The target is the bacterial nucleoid-associated protein wcw_1424.

Target sequence: MGKGFQKKKKQARQMQEQFAQLQEQMQNVEAEGQAGNGLVTIKLNGDFEIKSLRIKPDCVDPDDVEGLETLIKAAHKDAMENVRKTMPSMGGGMPDLGSLGFGF

Starting minibinder sequence: HNAAAQTVIKLLQPVIEKFGLSPELIDIVRGNSDEFDEAVEKKAIKAINKIVRKVEKKLASGEDEDAVKKSANRKLRLAIYVALAAPKLA

All structures and binding effects here are computed by a model, not measured.

Q: If the swaps R77Y, L78S and Y81K are made in the starting binder, would you predict stronger or weaker binding?

A: Much weaker, by prediction. All three sit on the binder's helix 4, where R77 forms a salt bridge with target D58, L78 rests against target C59, and Y81 covers the target's G36 and N37 loop. The variant has no reliable placement, plausibly because it gives up a charge pair and two packing surfaces at once. The starting design remains the parent, the best so far, on which the next step builds.

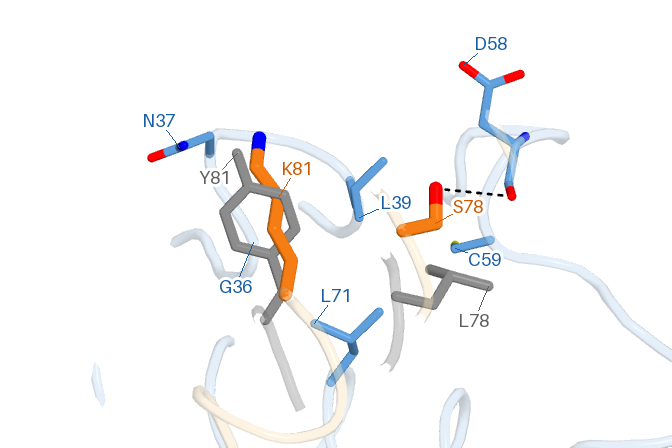
Binder swaps Y81K and L78S near target G36, N37 and C59, with old side chains gray, new ones orange and target residues blue. The close-ups each come from a single predicted structure, whose polar contacts are dashed; the text goes by what most predictions agree on, which may be fewer bonds.

Q: Are R74K, V82K and L89K expected to increase the binder's affinity?

A: No; a large decrease is expected, and the binding position becomes uncertain. The parent's R74 lies against target D58 and D61, pairing its charge with D61. Its V82 meets target G67, T70 and L71, and its L89 meets target T70, K73, A74 and K77. Lysines at 82 and 89 would put charge into nonpolar contacts, the latter beside the target's own lysines.

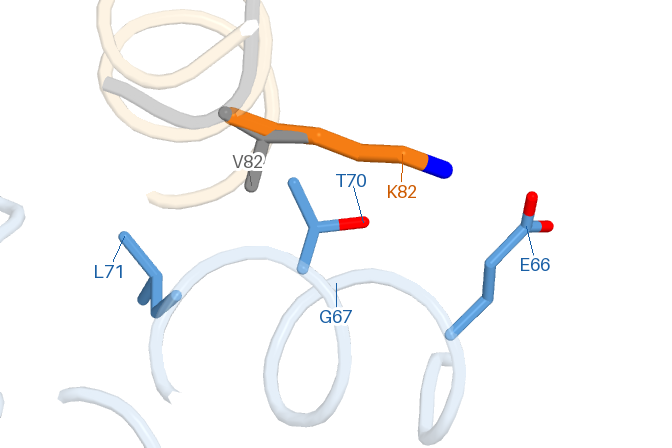
Binder swap V82K beside target G67, T70 and L71.

Q: How do R77L, V82Y and K88E alter the way the binder recognises the target?

A: Predicted recognition worsens sharply, with no dependable pose. Leucine cannot keep R77's salt bridge to target D58, and tyrosine may be too bulky for valine's place against the target helix. The parent's K88 makes a backbone hydrogen bond to target K77, which glutamate could in principle keep, but the three effects cannot be separated.

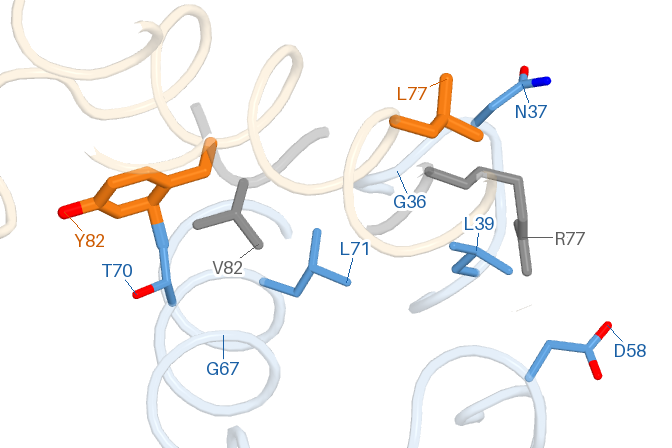
Binder swaps V82Y and R77L with target D58, G67, T70 and L71.

Q: With G31D, K75R and K88A, would you call the modelled binder stronger or weaker?

A: Weaker in the model, so the parent stays. Arginine at 75 keeps lysine's salt bridges to target D61 and D63, and A88 keeps the backbone hydrogen bond to target K77. Position 31, on binder helix 2, has no steady contact before or after. These contacts do not explain the drop.

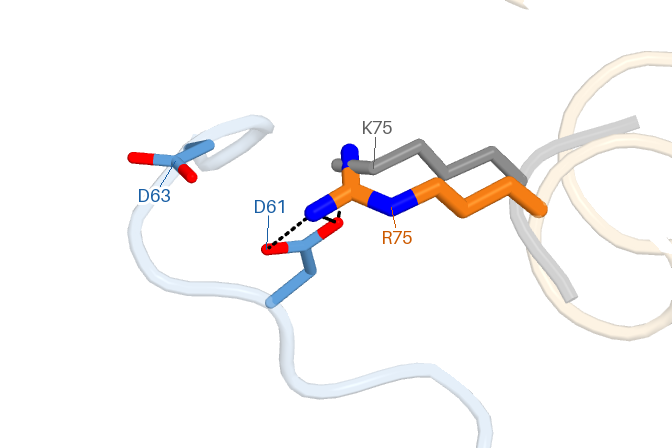
Binder swap K75R beside target D61 and D63.

Q: Should R74Y, R77M and A85G raise the predicted affinity?

A: No; a steep fall is predicted, and the model cannot place the binder with confidence. Both arginines facing the target's acidic D58 and D61 become neutral. The parent's A85 only grazes target T70, L71 and A74, but glycine there could loosen helix 4, which carries the interface.

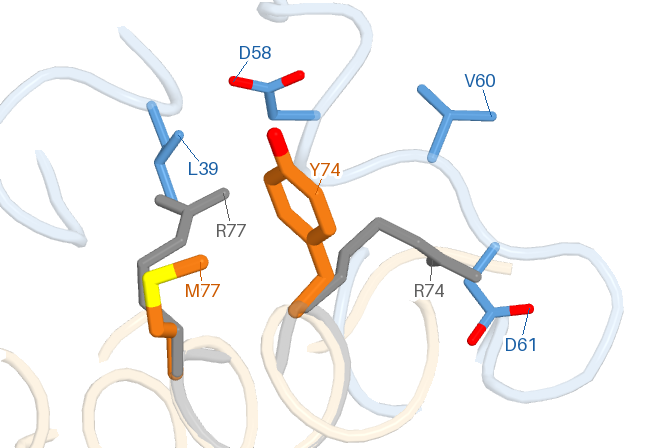
Binder swaps R74Y and R77M, overlaid on the parent's pose, near target D58 and D61.

Q: What do R74K, R77Y and L89Q do to recognition?

A: Recognition is predicted to become far worse, with no trustworthy pose. Lysine keeps the charge at 74 but lacks arginine's broad, flat tip. Tyrosine removes the charge that pairs with target D58, and glutamine puts a polar group where leucine lies along the target helix. Weakening both ends of the interface may be the problem.

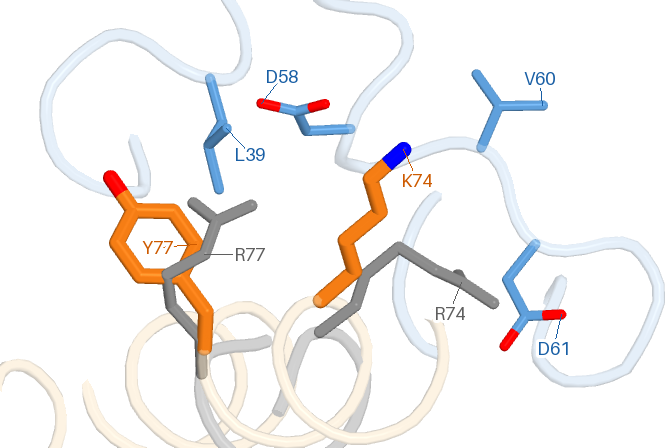
Binder swaps R74K and R77Y near target L39, D58 and D61.

Q: If K10R, D34S and L78N are made, is the predicted binder stronger or weaker?

A: Stronger, by prediction, and this design becomes the parent. N78 still rests on target C59, as leucine does, and adds a hydrogen bond to the backbone of target D58. Binder R77 gains a hydrogen bond to that backbone too. Asparagine is close to leucine in size, and its amide seems to suit this spot. Positions 10 and 34, on binder helices 1 and 2, make no steady contact either way. N78 is thus the likeliest contributor, though it is not tested alone.

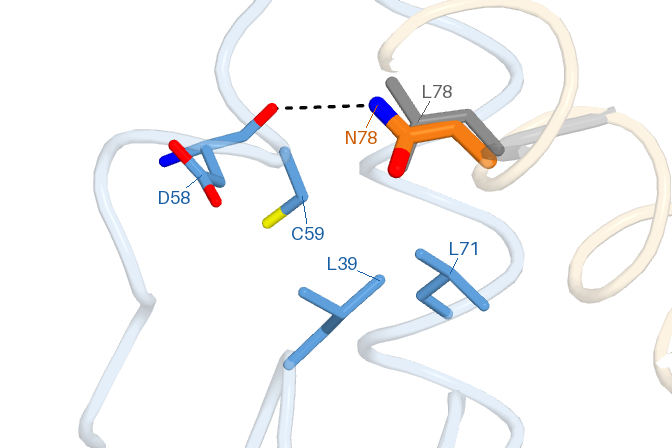
Binder swap L78N beside target D58, C59 and L71.

Q: Are R74K, N78G, V82L and A85G expected to increase affinity over this new parent?

A: No; a large decrease is expected, and the pose is no longer clear. Glycine removes the N78 side chain that engages target D58 and C59, and two glycines may destabilise helix 4. Leucine may crowd the space V82 fills by target G67, while lysine changes the side chain lying against target D58.

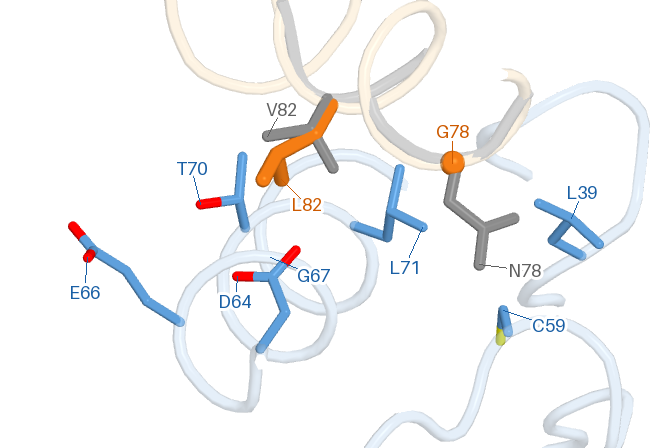
Binder swaps V82L and N78G, overlaid on the parent's pose, near target C59, G67, T70 and L71.

Q: How do R74K, K75R, R77L and A86K affect recognition?

A: Modelled recognition deteriorates badly, leaving no settled placement. The parent's R77 now holds target D58 through packing, a salt bridge and a hydrogen bond to its backbone, and leucine's side chain can offer only packing. Lysine at 86 adds bulk and charge where alanine just brushes target T70. The swaps at 74 and 75 conserve charge, which is not enough to preserve the pose.

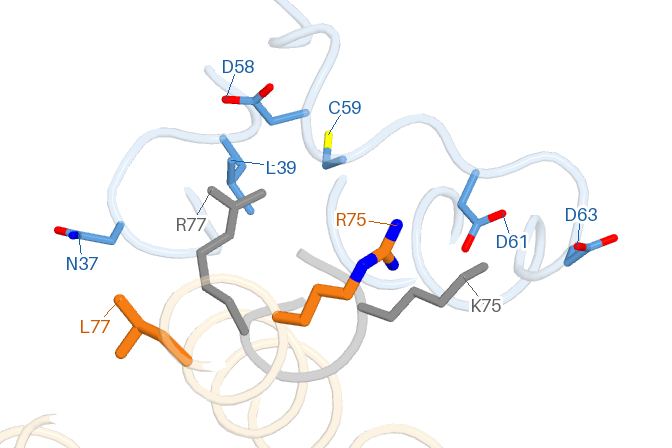
Binder swaps K75R and R77L near target D58, D61 and D63.

Q: Would you predict a stronger or weaker binder from R74K, R77T, V82E and L89E?

A: Far weaker, the model predicts, and it finds no convincing pose. Threonine is short and uncharged, a poor substitute for R77 at target D58. Glutamate at 82 would press a charge against target L71. At 89 it might attract target K73 or K77, but any such benefit fails to rescue this combination.

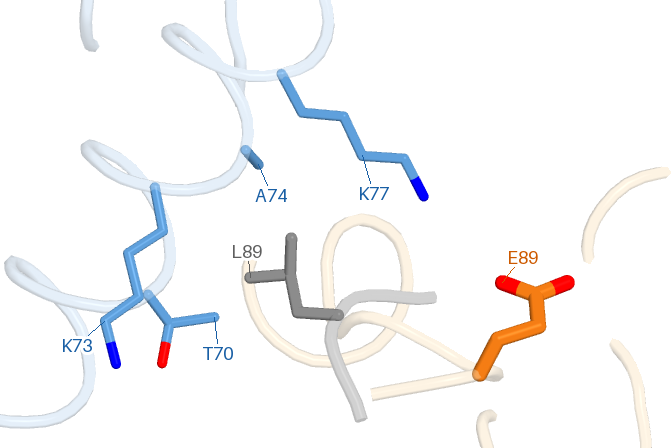
Binder swap L89E, overlaid on the parent's pose, beside target T70, K73, A74 and K77.

Q: Is affinity expected to rise with R77N, V82T and A85H?

A: No; it is expected to drop steeply, with the binder's placement in doubt. Asparagine cannot form R77's salt bridge to target D58. Threonine has valine's shape but brings a hydroxyl to the contact with target G67, T70 and L71. Histidine may be too large where A85 skims target T70 and A74.

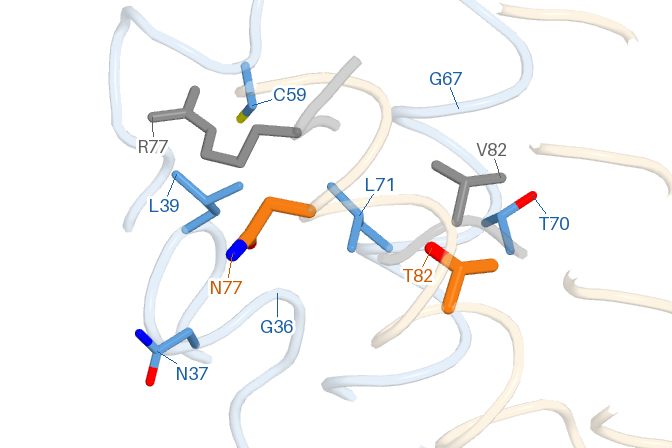
Binder swaps V82T and R77N near target L39, G67, T70 and L71.

Q: How do E38D, K54M, A72G and A90Q alter recognition?

A: Predicted recognition improves, and all four swaps pass into the new parent. Positions 38 and 54 lie on binder helix 3, position 72 on helix 4, and position 90 at the chain's end. None touches the target steadily before or after, so contacts do not explain the gain. An indirect effect on the binder's fold is possible.

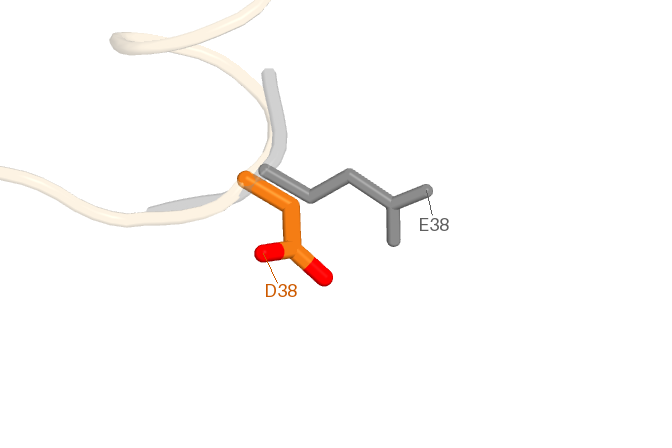
Binder swap E38D, with no target residue close enough to be drawn.

Q: If E41A, K43R and P87G are made, would you call the modelled result stronger or weaker?

A: Stronger in the model, and this becomes the parent. Positions 41 and 43, on binder helix 3, and 87, on helix 4, make no steady contact in either design. Elsewhere, binder A85 settles against target L71, while binder L89 leaves target T70 but keeps K73, A74 and K77. Removing a rigid proline may let the end of helix 4 reseat, though no swap can be credited alone.

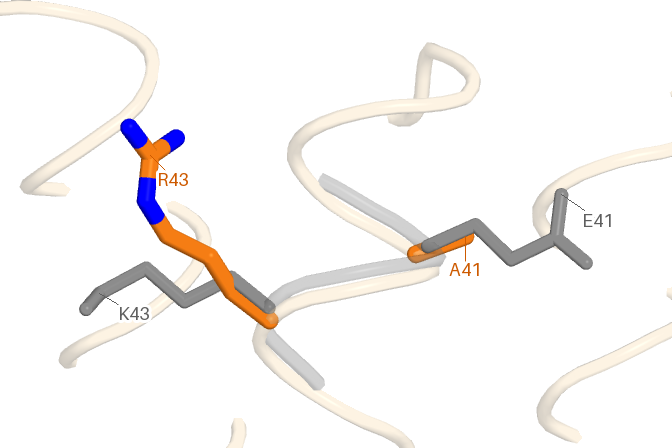
Binder swaps E41A and K43R, with no target residue near enough to appear.

Q: Are N78W, A85V, K88W and L89Q expected to increase affinity?

A: No; a large decrease is expected, with no reliable pose. Tryptophan replaces the compact amide that bonds to target D58's backbone, and valine enlarges the alanine now resting on target L71, so crowding is plausible. The other two swaps alter the residues that meet target K77, with glutamine making the leucine contact polar.

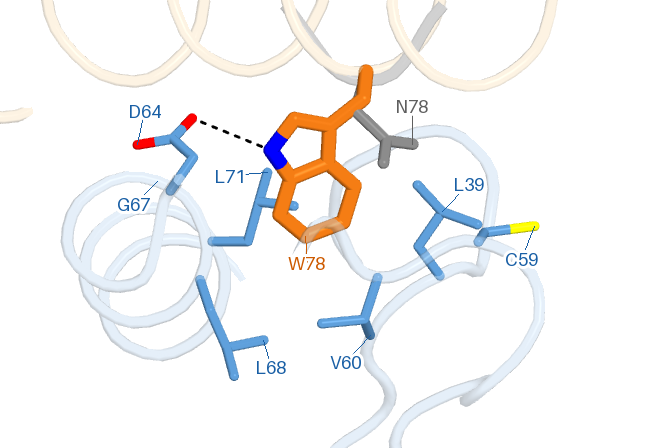
Binder swap N78W near target L39, C59, G67 and L71.

Q: What happens to recognition with R74L, R77Y and L89V?

A: Predicted recognition worsens, although a pose survives. L74 lies against target D58 as arginine does. Y77 gives up all of arginine's contacts with D58 and rests on target L39 instead. The shorter V89 keeps target K73 and A74 but no longer reaches K77. Neither arginine is therefore indispensable for docking, but the new packing apparently does not repay the lost contacts. The parent stays.

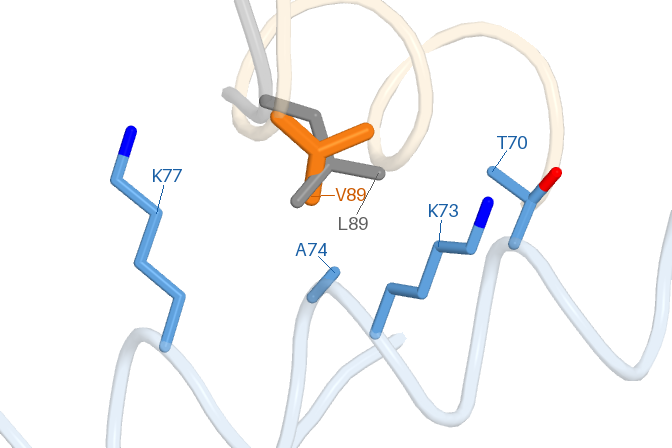
Binder swap L89V beside target T70, K73, A74 and K77.

Q: Do K75Q, Y81F and V82L make the predicted binder stronger or weaker?

A: Much weaker, by prediction, and its position on the target becomes uncertain. Glutamine removes the charge that pairs with target D61 and D63. Phenylalanine keeps the ring that lies over target G36, N37 and now L39, but drops the hydroxyl. Leucine again adds bulk at 82. Swaps that look modest can be costly together.

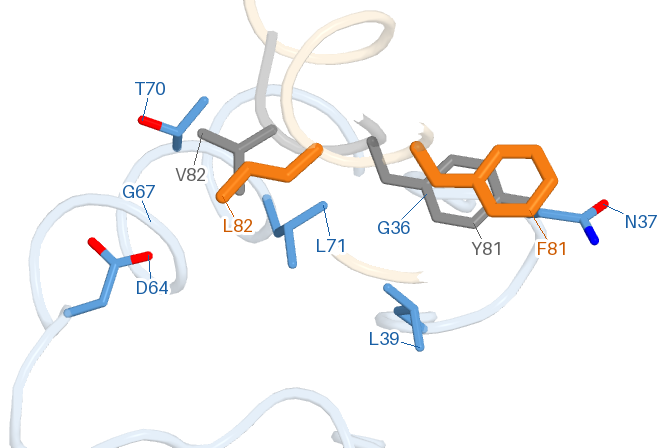
Binder swaps V82L and Y81F near target G36, N37, L39, G67 and L71.

Q: Should R77N, N78W, Y81S and V82N be expected to raise affinity?

A: No; a sharp fall is expected, and no clear pose emerges. The first two swaps remove the binder side chains that hydrogen-bond to target D58's backbone. Serine cannot cover the G36 loop as tyrosine does, and asparagine brings polarity against target L71. The whole centre of the interface changes at once.

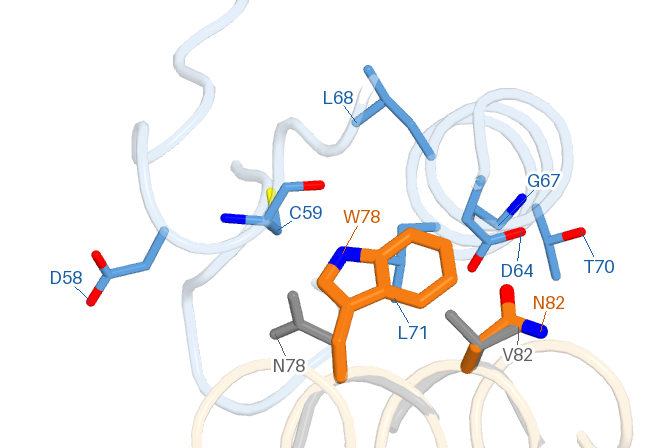
Binder swaps N78W and V82N, overlaid on the parent's pose, near target D58, C59, G67 and L71.

Q: How do R77T, Y81P and Q90H change the way the binder recognises the target?

A: Recognition is predicted to worsen greatly, though the binder still docks. T77 loses all steady contact with the target. P81 keeps target G36 and L39 but loses N37, and position 90 only grazes target K77 either way. Binder I28 picks up N37 and binder A85 picks up T70, while binder R74, V82 and L89 lose target D58, T70 and K77 respectively. Such widespread shifts suggest that proline distorts helix 4, or that it slips without R77.

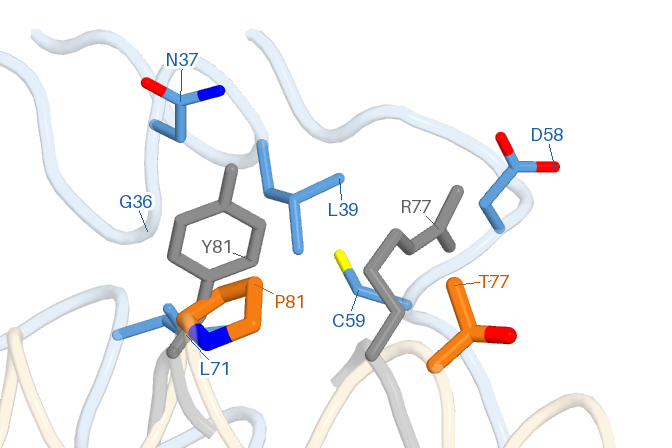
Binder swaps Y81P and R77T near target G36, N37, L39 and D58.

Q: If N78R, Y81R, A85R and L89F are made, would you predict a stronger or weaker binder?

A: Far weaker, by prediction, with no dependable placement. Three long, charged arginines replace the binder's amide at target D58 and C59, its ring over the G36 loop, and its methyl against L71. Positive charge seems useful only where an acidic partner is suitably placed. Phenylalanine keeps 89 nonpolar, but its own effect is hidden by the others.

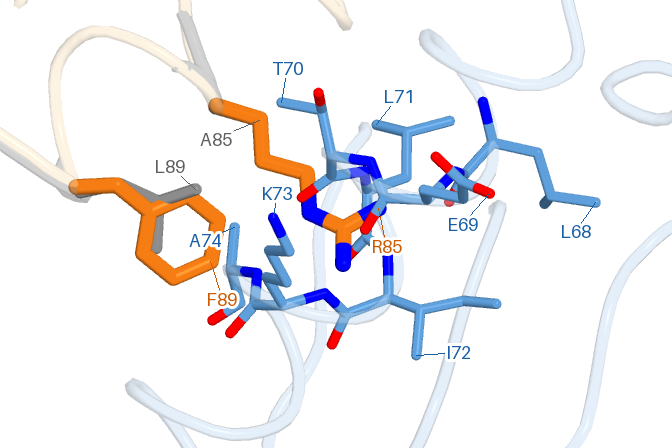
Binder swaps L89F and A85R, overlaid on the parent's pose, near target T70, L71, K73 and A74.

The best design overall carries K10R, D34S, E38D, E41A, K43R, K54M, A72G, L78N, P87G and A90Q. It is predicted to bind far better than the start, with a confidently modelled interface.

Final sequence: HNAAAQTVIRLLQPVIEKFGLSPELIDIVRGNSSEFDDAVAKRAIKAINKIVRMVEKKLASGEDEDAVKKSGNRKLRNAIYVALAAGKLQ

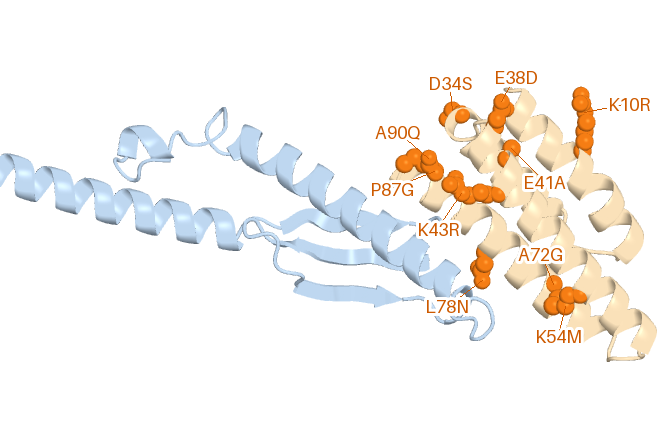
The final complex, with the target pale blue, the binder pale orange and side chains that differ from the start as orange spheres.

The predictions favor a binder that presents one helix to this target, with positive charge at one end of the contact and compact nonpolar residues toward the other. Binder K75 pairs with target D61 and D63, R74 rests on D58, and R77 holds D58 by both charge and backbone. At binder 78, they favor asparagine, which bonds to that same backbone while resting on target C59.

Further along, they favor the Y81 ring over target G36, N37 and L39, the small V82 against G67, T70 and L71, and the smaller A85 against L71. Binder L89 lies along target K73, A74 and K77, and binder 88 makes a backbone hydrogen bond that alanine can also provide.

The predictions disfavor combinations that remove the charge at 75 or 77, add bulk or polarity at 82 and 85, replace L89, or put proline or glycine in the middle of the contact face. Every step changes several residues, so these preferences are inferences. The gains come from keeping that face nearly intact, adding hydrogen bonds to target D58's backbone, and varying positions that do not touch the target.